# Editing a minibinder against a probable molybdenum cofactor guanylyltransferase

The target is a probable molybdenum cofactor guanylyltransferase from a Thermoproteota archaeon.

Target sequence: MRRDRVSGVILAGGESKRLNGLYKPLLEVGGRPMILYSLEALRPASDEVLIVVRGREKADSLTGVVGSAARIVVEPDSPPRAPLIGLIEGARSAEGRTVLVAPADTPFVTPRVYEILDAELAGGDADAAVPTWPNGYIEPLVAAYRRREFLRAAEEVVSRGELRISSVLSLLRVKLVPVGALSERPEVTFLNVNTLKDLLLARRMMKDLGGAREVPG

Starting minibinder: MIEEFKGLFDRMNERGRDLVRDVAELARMMDSAEKIRNYIEETSDMPEYLDSPEQGRLYLGFLATLYRVVMEEGIFSVEFFDRLLEALR

Predicted starting complex, target first:
Amino acid sequence: MRRDRVSGVILAGGESKRLNGLYKPLLEVGGRPMILYSLEALRPASDEVLIVVRGREKADSLTGVVGSAARIVVEPDSPPRAPLIGLIEGARSAEGRTVLVAPADTPFVTPRVYEILDAELAGGDADAAVPTWPNGYIEPLVAAYRRREFLRAAEEVVSRGELRISSVLSLLRVKLVPVGALSERPEVTFLNVNTLKDLLLARRMMKDLGGAREVPG
Amino acid sequence: MIEEFKGLFDRMNERGRDLVRDVAELARMMDSAEKIRNYIEETSDMPEYLDSPEQGRLYLGFLATLYRVVMEEGIFSVEFFDRLLEALR
């Protein structure tokens, strides 16, 4: 049998992708637009990578940065607006049986994270593999999903007027993967850039690592 | 007024220099004095990242100079920031 296809999906849309009026995925860390780190984290485990964005202007900007390395998916401009909607559009456009999800603001996430998450799905009958912290917090936007099962659950949740990914997870067989199994330094690996201070800190951390990602190029 | 920024910059170590270059670069991308002010305020606690109290004071001096130029003198054009960044090379 052939290996099941895997699609990487980067979530780059919505209002939460702005930082003080600037489009966060294109802000630079280590001299490179931040979204390129998510792309490099997904590529080794993915047969294709999709970037989900809102608006043609943003799609054009991203095309200039990523070229043919990813396919741009433009999500609906109409409400409702939430990360779940972008993920649904990405999963619908994907061809893989498995969808690996990344946000556009995690510059330290690595290919090894996605390698492990994908393997957790292949080894069992789970519908999702999702990182979990010792305090019970989870990372549903750095995760692996079975595409069809995810779409069925997500569409049901949205039909009920709910937009939380946690509501989708309640309808799936979820394998929780401890963050310590995914990284020796999970607080760095899963760092989100949410504020301008976070961006400055991320730039300093990247320089301290020698300017190269932990991820092979 | 570029001279004032340069005077502070020249007294910084490399970590401080890199930090204020990043601050100036991000400020250049903003389209209003209010956004730049909010940014300055948000990053004013970064001195703990620097190696010494002296480097922290130089950094805060740089932020204070930027605040005055933007908020009191009304100067925050792309051309101003291009000249500033050239001086900080």

Every structure and outcome here is computed: a score for the predicted interface decides each comparison, and nothing is measured in an assay.

## Arg15→Asn

Changing the binder's Arg15 to Asn leaves computed binding about where it was. The edit swaps a long, positive side chain in helix 2 for a short, neutral amide. The starting design has no reliable placement on the target, so there is no defined contact to lose, and Asn15 finds no consistent partner. The starting sequence remains the working design.

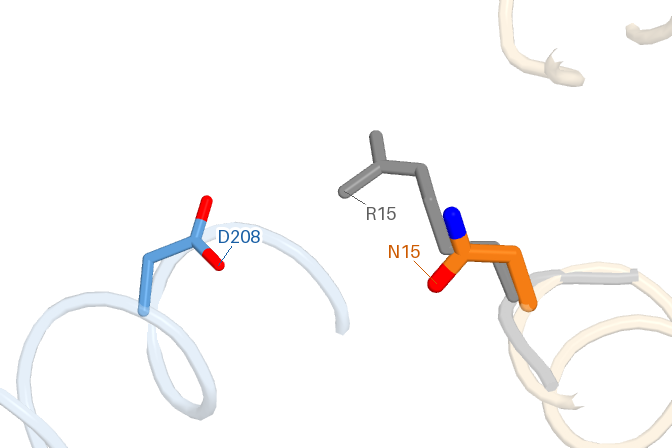
Arg15→Asn is shown with target Asp208, with the old side chain in gray, the new one in orange and the target in blue. The close-ups each come from a single predicted structure, whose polar contacts are dashed; the description keeps to bonds found in a majority of the models.

## Asp18→Ser/Leu26→Phe

The calculation disfavors Asp18→Ser/Leu26→Phe. Helix 2 of the binder gives up a negative charge and takes on a larger, aromatic side chain. Neither the mutant nor the working design docks convincingly, so contacts cannot explain the loss or assign it to either edit.

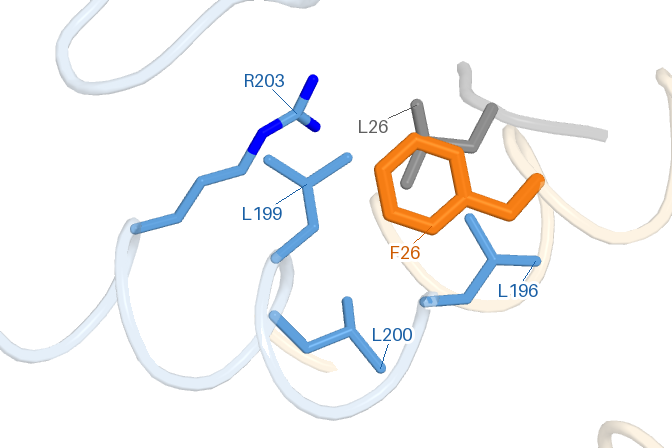
Leu26→Phe is shown with target Leu196, Leu199, Leu200 and Arg203.

## Met29→Ile/Tyr39→Lys

With Met29→Ile/Tyr39→Lys, predicted affinity falls. A flexible methionine in the binder's helix 2 becomes a stiffer, β-branched residue, and an aromatic ring in helix 3 becomes a positive charge. The binding mode is still unresolved, and either change could be responsible.

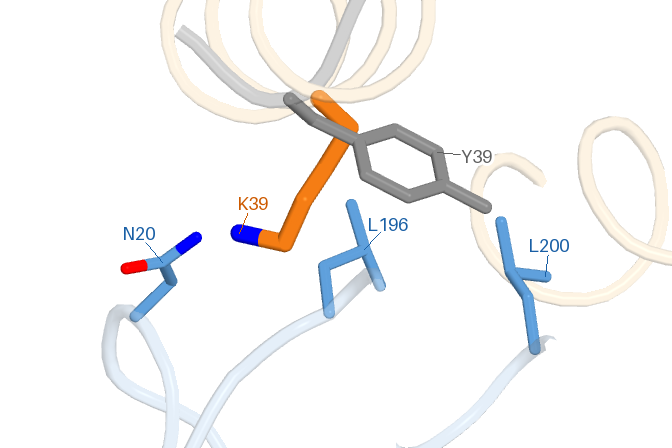
Tyr39→Lys is shown with target Asn20, Leu196 and Leu200.

## Asp22→Asn

Asp22→Asn, in the binder's helix 2, is inferior by the score. Asparagine has nearly the shape of aspartate without the charge, which hints that the carboxylate is useful here. With no trustworthy pose on either side of the comparison, I cannot tie that to a particular contact.

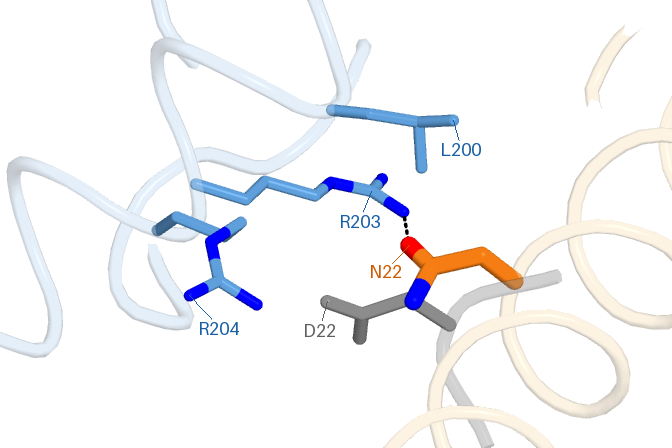
Asp22→Asn is shown with target Leu200, Arg203 and Arg204.

## Glu48→Pro/Tyr49→His

The mutant Glu48→Pro/Tyr49→His gives a predicted loss. Both positions lie in the binder's helix 3, where proline would remove a backbone hydrogen-bond donor and histidine would offer a smaller, more polar ring. Either could be costly, but the complex is too uncertain to show why the pair fares worse.

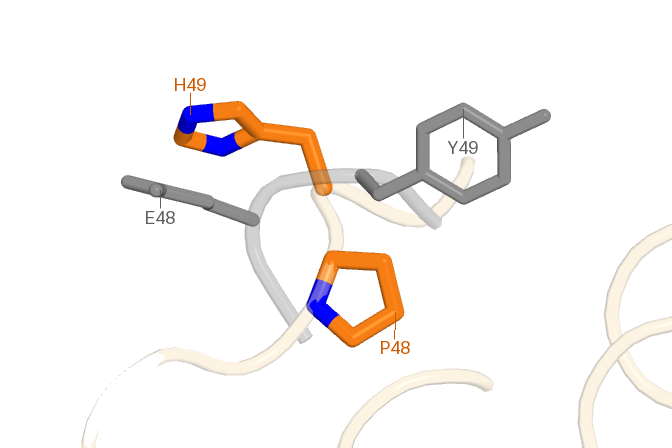
Glu48→Pro/Tyr49→His is shown with the old binder laid onto the new pose and no target residue close enough to draw.

## Glu25→Leu/Lys35→Arg

Computed binding goes down with Glu25→Leu/Lys35→Arg. The binder's helix 2 exchanges an acid for a hydrophobic group, while helix 3 keeps its positive charge in a bulkier form. The mutant does not settle onto the target, leaving no contacts to interpret.

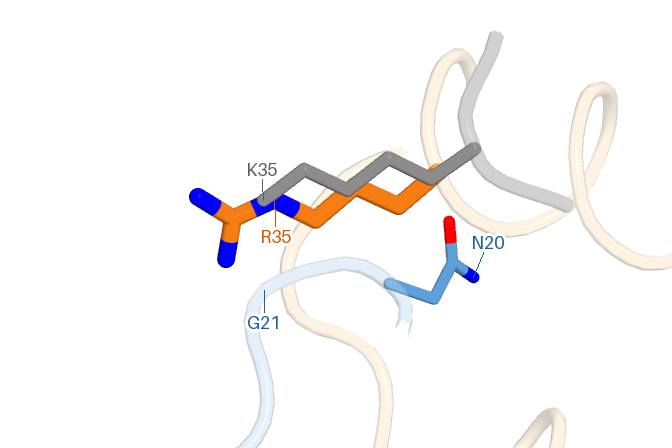
Lys35→Arg is shown with target Asn20 and Gly21.

## Leu26→Arg

Leu26→Arg is disfavored by the calculation. It puts a long, charged side chain at a hydrophobic position in the binder's helix 2. One reading, which also fits the earlier Phe26 mutant, is that this position suits a moderately sized aliphatic group. That is tentative, since the docking remains undefined and Phe26 came with another edit.

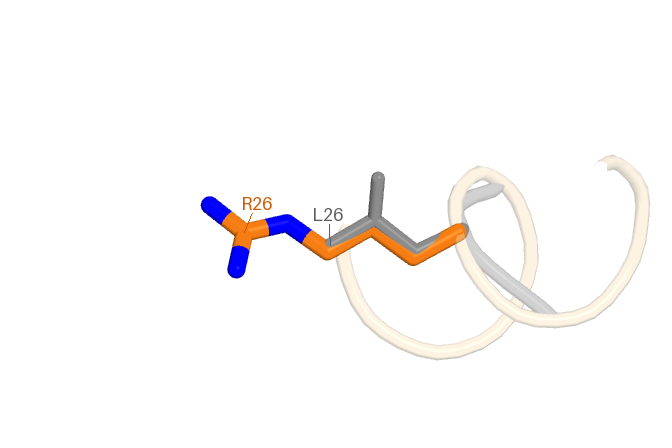
Leu26→Arg is shown with the old binder laid onto the new pose and no target residue near enough to draw.

## Glu42→Pro

Predicted affinity drops when the binder's Glu42 becomes Pro. This removes a carboxylate and puts a helix-breaking residue within helix 3. Without a dependable model of the complex, the side-chain and backbone effects cannot be separated.

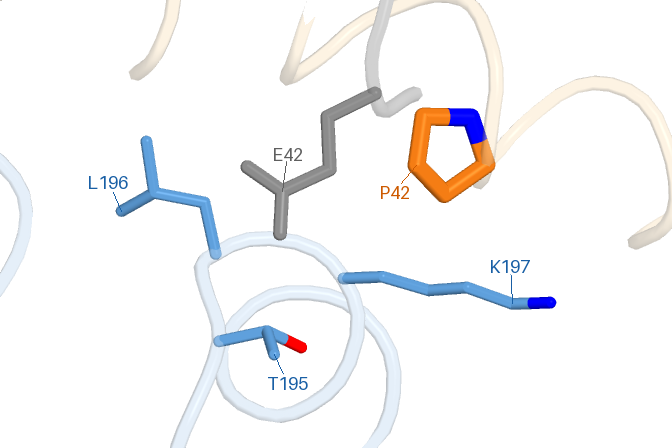
Glu42→Pro is shown with target Thr195, Leu196 and Lys197.

## Lys35→Ala

Lys35→Ala is roughly neutral by the score. Trimming this side chain in the binder's helix 3 leaves a methyl group that only grazes Asn20, in a loop of the target. So light a contact apparently adds little, and the working design is still the starting sequence.

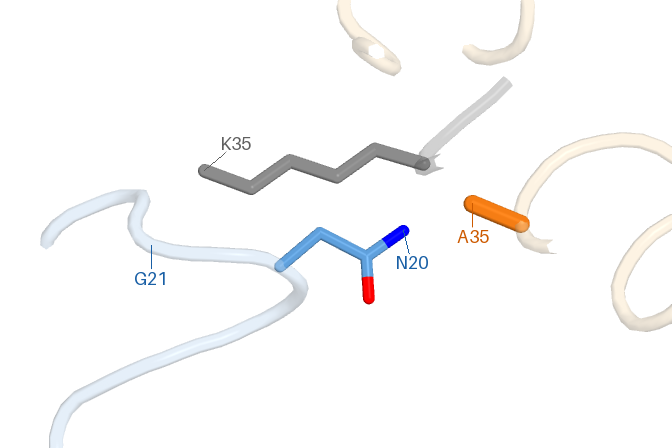
Lys35→Ala is shown with target Asn20 and Gly21.

## Pro47→Gly

Pro47→Gly brings a large predicted gain and becomes the working design. Gly47, in the binder's helix 3, makes no lasting contact with the target, so the effect is probably indirect. Proline restricts the backbone and lacks the amide hydrogen that a helix normally uses. Replacing it may let this stretch present its neighboring side chains better.

There is now an interface to read. The binder's Tyr39 rests on target Leu196, and its Asp22 rests on target Leu200. Binder Arg15 forms a salt bridge with target Asp208, as does binder Asp45 with target Lys197.

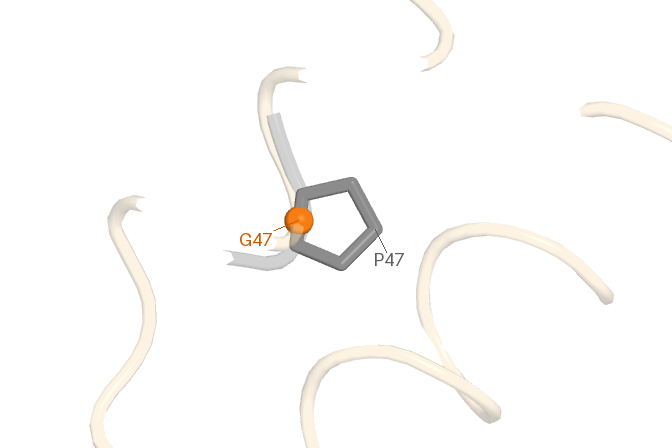
Pro47→Gly is shown, with no target residue close enough to draw.

## Arg15→Asn/Asp45→Gly

Against the Gly47 working design, Arg15→Asn/Asp45→Gly is inferior by the score. Binder Asn15 gives up the salt bridge to target Asp208 and only brushes target Arg204. Binder Gly45 has no side chain to pair with target Lys197, and the binder's Asp22 also comes away from target Leu200. The lost charge pairs are a plausible cause, although this mutant cannot tell us how much each matters.

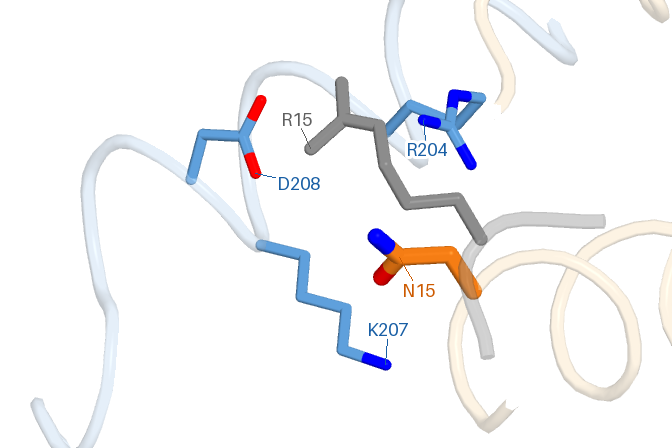
Arg15→Asn is shown with target Arg204, Lys207 and Asp208.

## Arg15→Asn on the Gly47 background

Made alone in the working design, Arg15→Asn lowers predicted affinity. The salt bridge to target Asp208 disappears, and the shorter amide finds nothing steady in its place. The same edit was neutral in the starting design, presumably because there was no established bridge to break. It also means the preceding loss need not have come from Gly45.

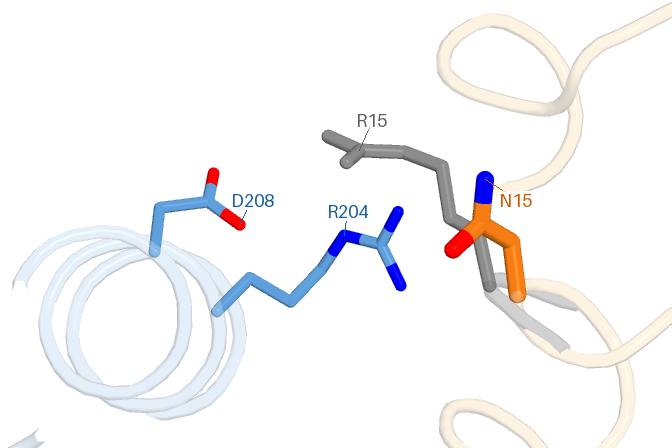
Arg15→Asn is shown with target Arg204 and Asp208.

## Arg15→Asn/Tyr39→Leu

The calculation strongly favors Arg15→Asn/Tyr39→Leu, and both edits pass into the working design. Binder Asn15 again forfeits the bridge to target Asp208 and makes only glancing contact with target Arg204. In helix 3, binder Leu39 sits against target Leu196, as the tyrosine did. The new contacts appear elsewhere: the binder's Met30 packs against target Asn20, its Asn38 hydrogen-bonds to that same residue, and its Tyr49 lies against target Lys197.

This mutant differs from the previous one only by Tyr39→Leu, so the leucine accounts for the turnaround. I infer that the smaller side chain keeps the hydrophobic contact while letting the surrounding binder surface seat more closely. Leu39 is not tested with Arg15, so we cannot say whether Asn15 helps here or is merely tolerated.

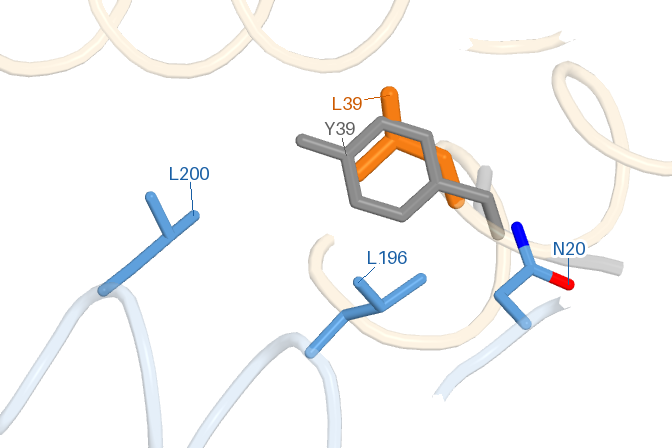
Tyr39→Leu is shown with target Asn20, Leu196 and Leu200.

## Asn15→Glu/Tyr49→Ala

Asn15→Glu/Tyr49→Ala comes out as a predicted loss. Binder Glu15 turns the faint contact with target Arg204 into a salt bridge. Binder Ala49, however, cannot cover target Lys197 and Leu201 as the tyrosine ring did, and it just skims target Arg204. The binder's Thr43 also loses its packing against target Leu196. The lost packing probably outweighs the new charge pair, though neither edit is tested alone.

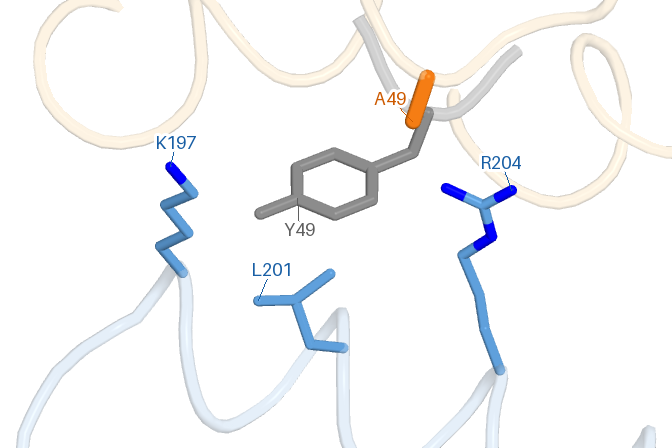
Tyr49→Ala is shown with target Lys197, Leu201 and Arg204.

## Leu39→Ser/Asp45→Lys

Computed binding goes down sharply with Leu39→Ser/Asp45→Lys. Where binder Leu39 packed against target Leu196, the small, polar serine makes only marginal contact with that leucine and with target Asn20. Binder Asp45 had both packed against target Lys197 and paired with its charge. Lys45 does neither and may be repelled. The hydrogen bond from binder Asn38 to target Asn20 goes too. Each edit removes a complementary contact from helix 3, and the loss cannot be divided between them.

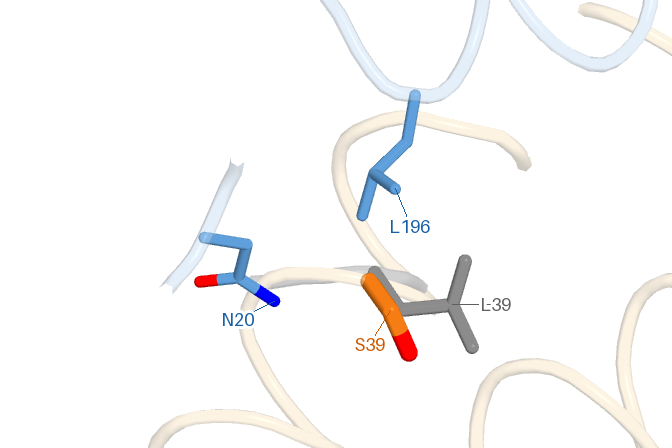
Leu39→Ser is shown with target Asn20 and Leu196.

## Glu42→Arg

Glu42→Arg produces a large predicted loss. In the working design, binder Glu42 lies against target Leu196 and hydrogen-bonds to its backbone. Arginine keeps the packing but loses the hydrogen bond, and the binder's Lys35 stops packing against target Asn20.

Target Leu196 sits at the start of a helix, where exposed backbone NH groups typically welcome a carboxylate. Arginine cannot accept such a bond, and it brings positive charge near target Lys197. The acid is therefore likely to be the important feature, which would also fit the earlier loss with Pro42.

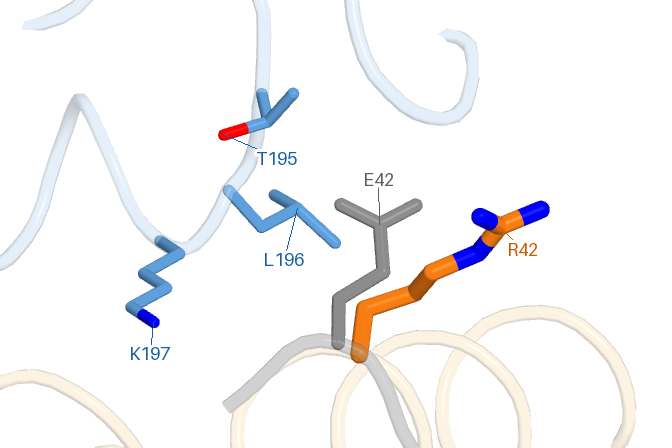
Glu42→Arg is shown with target Thr195, Leu196 and Lys197.

## The final design and what this target wants

The best design of the run carries Arg15→Asn/Tyr39→Leu/Pro47→Gly. It is far superior to the start by the score, and its interface is predicted with confidence.

Final sequence: MIEEFKGLFDRMNENGRDLVRDVAELARMMDSAEKIRNLIEETSDMGEYLDSPEQGRLYLGFLATLYRVVMEEGIFSVEFFDRLLEALR

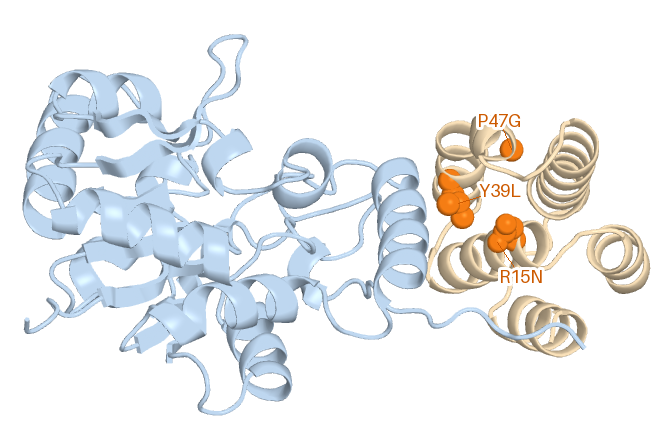
The final complex is shown with the target in pale blue, the binder in pale orange and the side chains that differ from the start as orange spheres.

The predictions favor a binder that covers the leucines of the target helix running from Leu196 to Lys207. From the binder's helix 3, Leu39 meets target Leu196, Thr43 meets Leu196 and Leu200, and Met46 and Tyr49 lie over Lys197 and Leu201, with Met46 also reaching Leu200. From helix 2, binder Leu26 covers target Leu199 and Leu200. Leucine is preferred to tyrosine at binder position 39, and a large side chain appears useful at 49.

Around this patch the target is positively charged, and the models answer it with acids. Binder Asp18 pairs with target Lys207, Asp22 with Arg203, and Asp45 with Lys197, while binder Glu42 hydrogen-bonds to the backbone of target Leu196. Glu42 has the clearest support from a single edit, whereas Asp18 and Asp45 were changed only in pairs.

The target's loop supplies a further foothold. Its Asn20 takes hydrogen bonds from binder Asn38 and, through a backbone contact, binder Lys35, and it packs against binder Met30. The target's nearby Leu22 meets binder Met29. These loop contacts are read mainly from the model, with little direct testing.

The calculations argue against proline at binder positions 42 and 47, arginine at 26 or 42, and neutralizing Asp22. Less directly, they discourage a polar or charged residue at 39, lysine at 45 and alanine at 49. A salt bridge from position 15 appears dispensable once Leu39 is present. What they favor is glycine over proline at 47 and close hydrophobic packing on the target's leucines, edged with carboxylates.